# Editing a minibinder against glutathione-specific gamma-glutamylcyclotransferase

The target is glutathione-specific gamma-glutamylcyclotransferase.

Target sequence: MSVESGDRWVFGYGSLMWRPGFPFVERRRAVLHGRRRAFCIYSVHHRGTYERPGLVLGLAPGGSVRGAAYRVAAARWEEVYAYLREREQPTETYFEAWSDLKIDGEAGKVSSLVFLSDMKHSQWAGALSLEQQADLIAGAKGLSGRNIDYLSDLVGHLREDGVRDHAMEALLKLVAAREGA

Starting minibinder: MKEEIKKKLLKELLEKIREVLRENRNASPQELRRALLRVMYIYHKRFRKHGIDALFYFRLDRDPGSLSIRVQFF

Every structure here, and every verdict on whether an edit strengthens, weakens or preserves binding, is computed rather than measured.

## Step 1. R33Y, H44P, R48F

With R33Y, H44P and R48F in its second helix, the binder underperforms the starting design in silico. Originally, H44 hydrogen-bonds to target S111 and the W98 backbone, R48 forms a salt bridge with target D100, and R33 lies against target R85. The variant cannot be placed reliably. Proline may disrupt the helix, and phenylalanine cannot form the salt bridge, but neither effect is isolated.

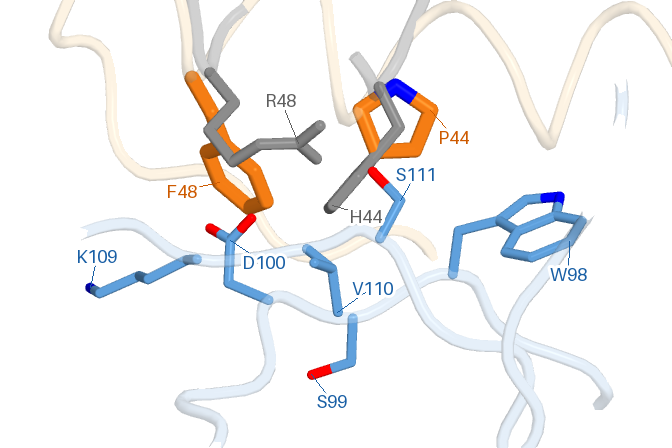
H44P and R48F, overlaid on the earlier pose near target W98, D100 and S111, with old side chains gray, new ones orange and target residues blue. The close-ups each come from a single predicted structure, whose polar contacts are dashed; the text goes by what most predictions agree on, which may be fewer bonds.

## Step 2. R34K, Y41H, A54K, L55E

Computed binding goes down with R34K, Y41H, A54K and L55E. In the starting design, R34 pairs with target E78, Y41 rests on target W98, and the first strand's A54 and L55 meet target D100 and L116, respectively. No dependable pose emerges, though a charge beside the target's leucine is one plausible cost.

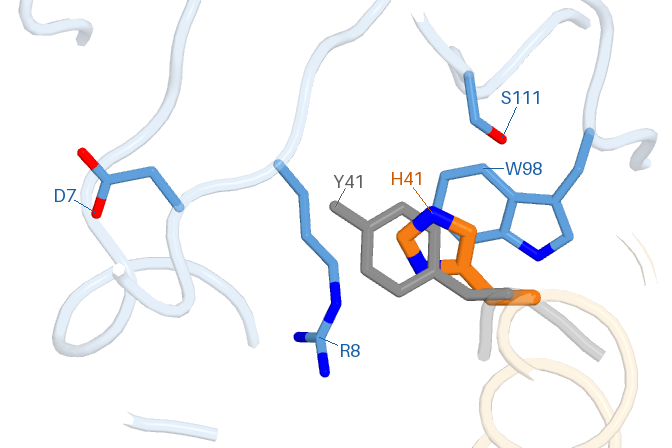
Y41H beside target D7, R8, W98 and S111.

## Step 3. L37S

L37S comes out far ahead in the prediction and becomes the incumbent, the best design so far. The helix leucine lay against target Y81 and W98. Serine still touches Y81 and adds a hydrogen bond to target E96, suggesting that a small polar residue fits better where aromatic rings border an acid. Elsewhere, binder H44 gains a hydrogen bond to target D100, while binder R48 loses those to target K109 and S111.

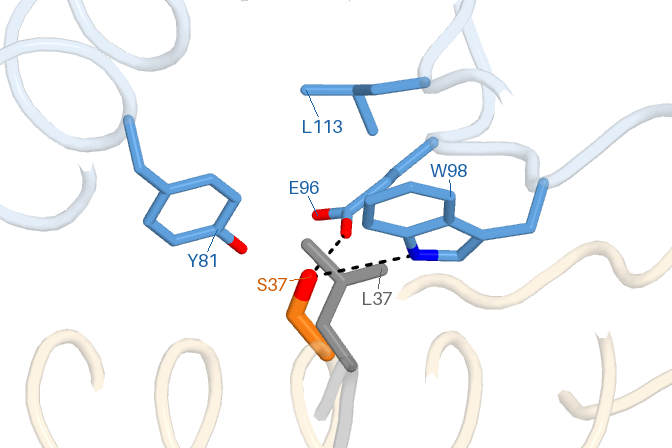
L37S among target Y81, E96, W98 and L113.

## Step 4. R33A, R34H, K45M, A54Y

The calculation disfavors R33A, R34H, K45M and A54Y together. H34 replaces the salt bridge to target E78 with a hydrogen bond, and Y54 loses the backbone bond to target D100. Binder S37 also releases target E96. These losses may outweigh A33's new backbone bond to target Y81, while position 45 stays peripheral.

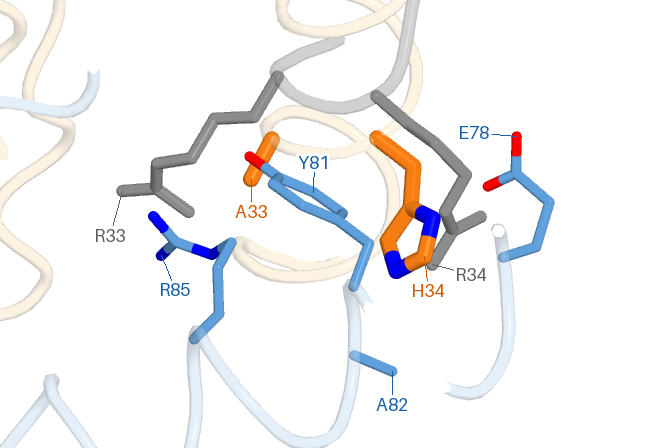
R34H and R33A with target E78, Y81, A82 and R85.

## Step 5. R34E, H44L, A54V, F58Q

The combination R34E, H44L, A54V and F58Q scores far below the incumbent. Without a trustworthy pose, the cause is uncertain. Glutamate would face target E78, arginine's former partner, with a like charge. Leucine cannot reproduce histidine's side-chain hydrogen bonds, and the strand edits alter residues whose backbones bond to target D100 and E96.

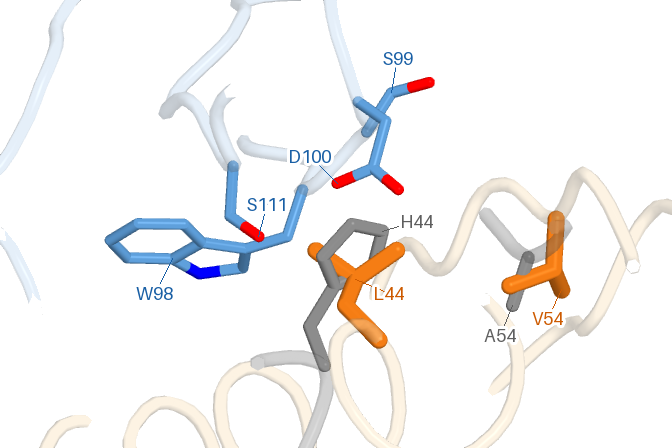
H44L and A54V near target W98, S99, D100 and S111.

## Step 6. H44L

H44L alone sends computed binding sharply down. The incumbent's histidine hydrogen-bonds to target D100, S111 and the W98 backbone, whereas the leucine variant has no well-defined placement. With the helix otherwise as it stands, those polar contacts appear important.

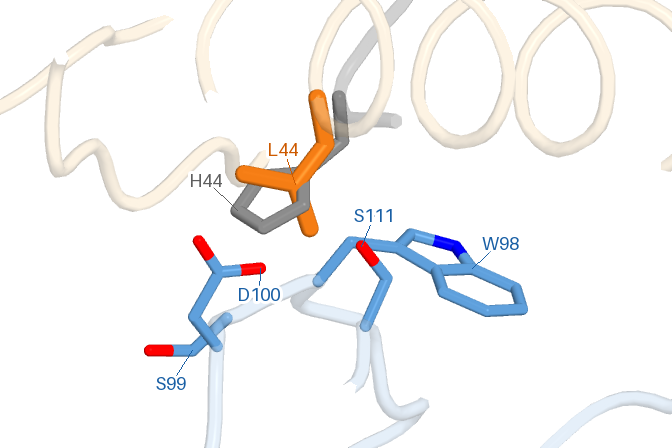
H44L with target W98, S99, D100 and S111.

## Step 7. L55I

L55I outperforms the incumbent in silico and is carried forward. This strand residue keeps its contact with target S99 but leaves target L116. Binder R48 regains hydrogen bonds to target K109 and S111 while losing its salt bridge to D100. The contacts give no clear explanation, although isoleucine's branching near the backbone generally suits strands.

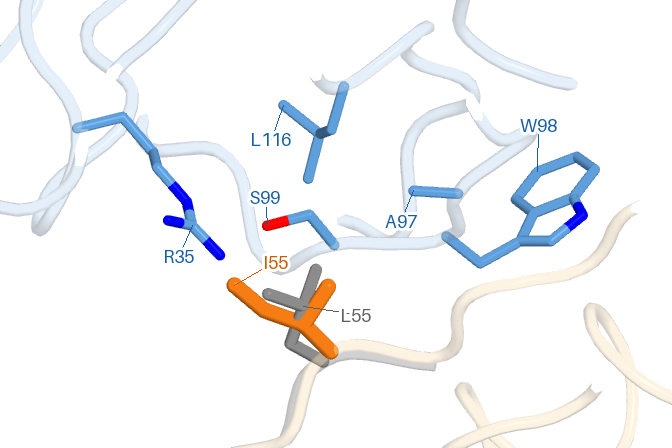
L55I near target R35, S99 and L116.

## Step 8. Y41I, Y57L, R70K

Together, Y41I, Y57L and R70K come out behind in the prediction. I41 retains target R8 and W98 but loses S111. L57 gives up tyrosine's hydrogen bond to target R35, and K70 reaches target F95. Binder S37 also loses contact with target Y81 and E96, so the cost may be spread across helix and strand.

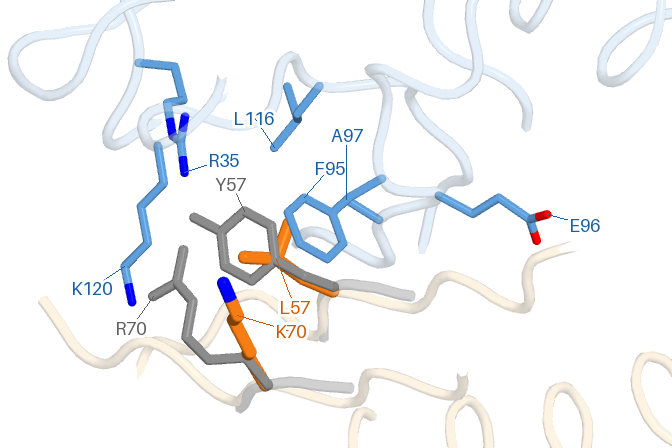
Y57L and R70K with target R35, F95, L116 and K120.

## Step 9. Y57L, F58M, Q72E

Computed binding holds about level with Y57L, F58M and Q72E, and the incumbent stays. L57 still lies against target F95 and L116 but cannot hydrogen-bond to target R35, which instead forms a salt bridge with E72 on the binder's second strand. One interaction may offset the other. M58 preserves the backbone pairing with target E96.

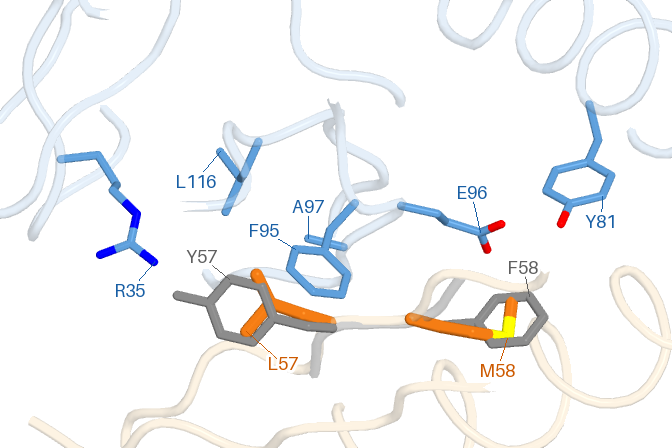
Y57L and F58M near target R35, F95, E96 and L116.

## Step 10. F58M

By itself, F58M roughly ties the incumbent in the calculation and is not kept. Methionine loses the ring's packing against target E96 but retains the backbone hydrogen bond, which suggests that strand pairing matters more here than the ring.

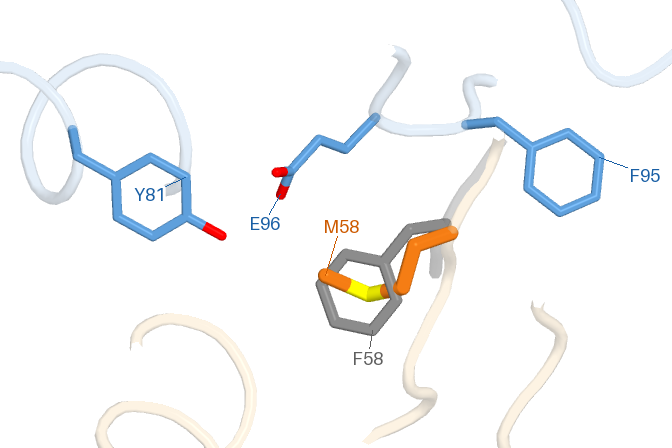
F58M beside target Y81, F95 and E96.

## Step 11. Y57L, D61N, R70K, Q72E

The set Y57L, D61N, R70K and Q72E is favored by the calculation, and all four edits are kept. L57 again covers target F95 and L116, while E72 turns a glancing contact with target R35 into a salt bridge. Binder R33 gains a salt bridge to target E92. Neither N61 nor K70 touches the target consistently, so their contacts do not explain the difference from step 9.

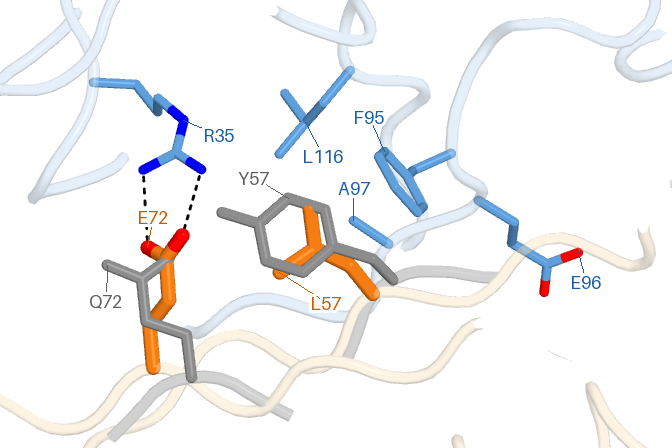
Y57L and Q72E with target R35, F95 and L116.

## Step 12. Y41I, I42K, H44L

Computed binding goes up with Y41I, I42K and H44L, giving a new incumbent. I41 keeps tyrosine's contacts with target R8, W98 and S111. L44 gives up histidine's hydrogen bonds but stays against target W98 and S99, and position 42 makes no lasting contact before or after.

H44L was very costly alone, and Y41I belonged to a disfavored set, so context matters. The two aliphatic residues, about a helical turn apart, may fit the target's tryptophan better as a pair, although a contribution from binder K42 cannot be excluded.

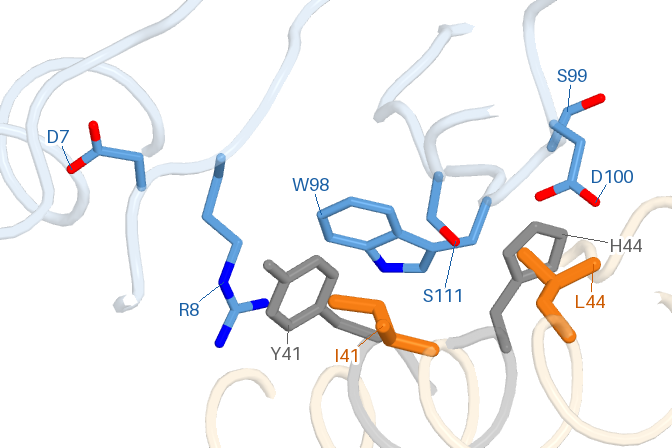
H44L and Y41I around target R8, W98, S99 and S111.

## Step 13. I41L, A54G, L57R

I41L, A54G and L57R leave the design far behind in the prediction. Its placement is unresolved, so any of them could be responsible. Arginine would bring charge to the target's nonpolar F95 and L116, glycine could loosen the strand, and leucine would reshape the contact with target W98.

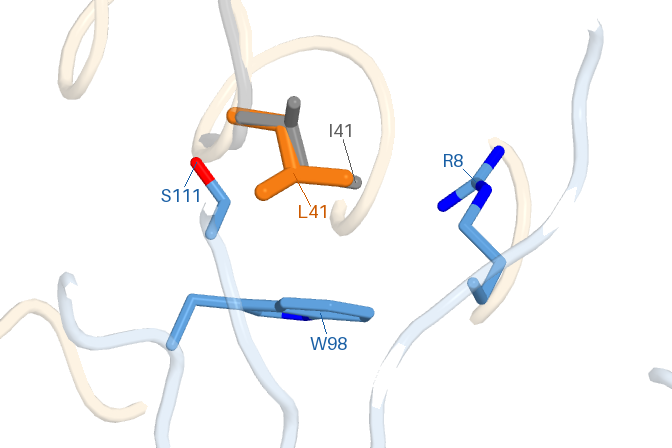
I41L overlaid on the earlier pose, with target R8, W98 and S111.

## Step 14. F58M

In the present background, F58M leaves computed binding essentially unchanged and is not adopted. Like phenylalanine, methionine both touches target E96 and pairs with its backbone, again indicating some freedom in this side chain.

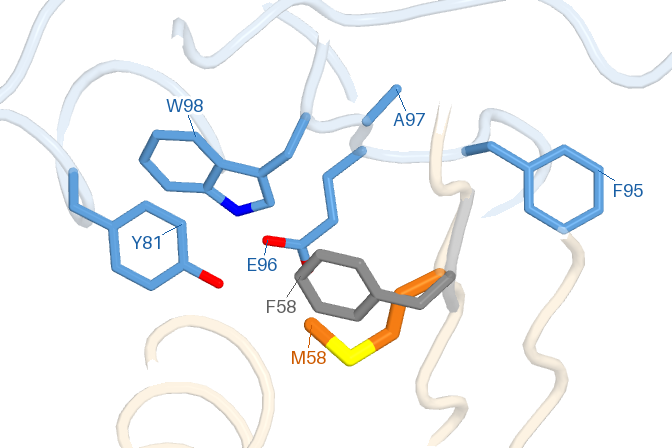
F58M near target Y81, F95, E96 and W98.

## Step 15. I41Y

The reversion I41Y underperforms in silico. Both residues contact target R8, W98 and S111, but with tyrosine, binder S37 loses a hydrogen bond to W98. This isolates a preference for isoleucine when the binder carries K42 and L44, perhaps because the larger ring shifts how the helix sits.

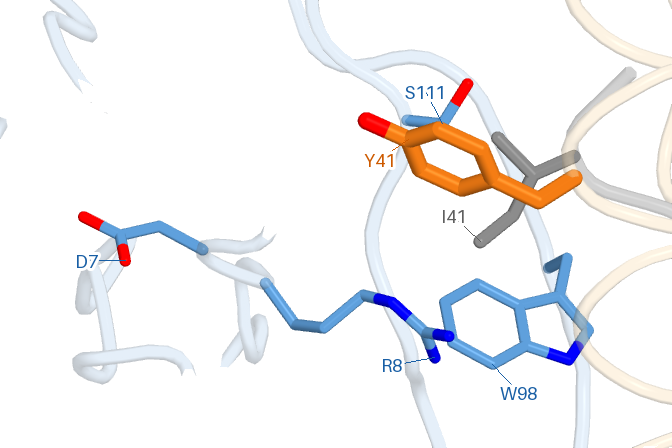
I41Y with target D7, R8, W98 and S111.

## Step 16. D53Q, I55W, E72Q

A variant bearing D53Q, I55W and E72Q scores below the incumbent. Tryptophan reaches well beyond target S99, to L32, R35, V114 and L116. However, Q53 in the binder's loop and Q72 reduce the salt bridges with target K109 and R35, respectively, to hydrogen bonds. The broader packing may not repay the lost charge pairs, or the bulk may itself be unfavorable.

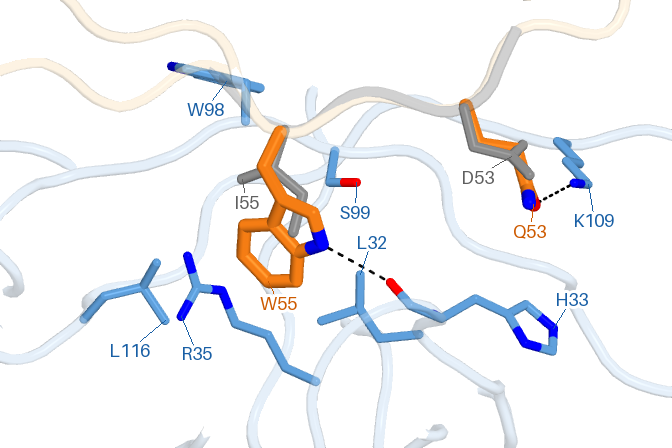
I55W and D53Q among target L32, R35, S99, K109 and L116.

## Step 17. R34Q

R34Q draws about level in the prediction, so arginine stays. Glutamine replaces the salt bridge to target E78 with a hydrogen bond and close packing, suggesting that a neutral polar partner suffices there.

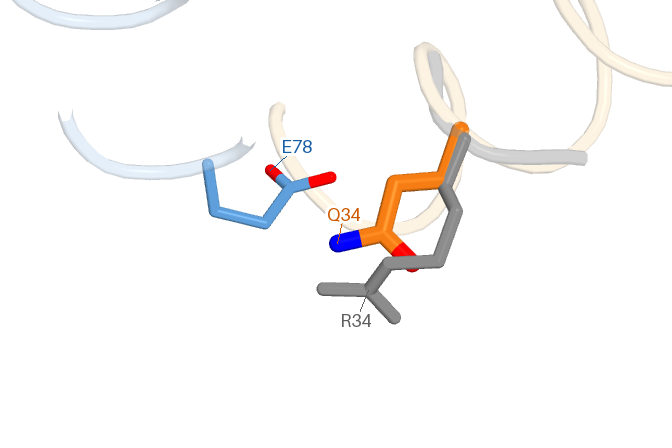
R34Q beside target E78.

## The resulting design and what the predictions favor

The best design is that of step 12, with predicted binding far above the start. It carries L37S, Y41I, I42K, H44L, L55I, Y57L, D61N, R70K and Q72E.

Final sequence: MKEEIKKKLLKELLEKIREVLRENRNASPQELRRALSRVMIKYLKRFRKHGIDAIFLFRLNRDPGSLSIKVEFF

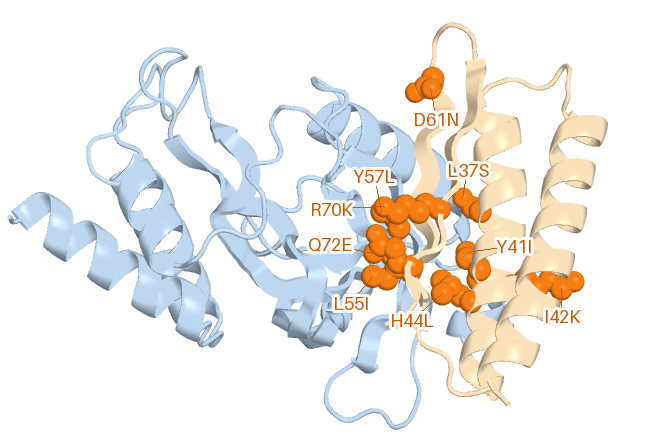
The final complex, with the target pale blue, the binder pale orange and side chains that differ from the start as orange spheres.

The predictions favor a binder that covers target W98 with a helix and pairs a strand, through binder F56 and F58, with the backbone of target W98 and E96. On the helix, the clearest preference is for small, polar serine at 37. Nonpolar M40, I41 and L44 complete the cover, but leucine at 44 is favored only in the company of I41 and K42. On the strand, isoleucine is preferred to leucine at 55, leucine or tyrosine at 57 covers target F95 and L116, and 58 accepts phenylalanine or methionine.

Around this core, the favored design matches charges: binder R48, D53, R59 and E72 meet target D100, K109, D118 and R35, respectively, although none of these pairs is tested alone. Binder position 34 can offer target E78 either arginine or glutamine.

The calculation strongly disfavors H44L without its accompanying helix edits. On the weaker evidence of combined edits, it also argues against proline within the helix, an acid at 34, glycine at 54, charge at 55 or 57, and trading salt bridges for bulk.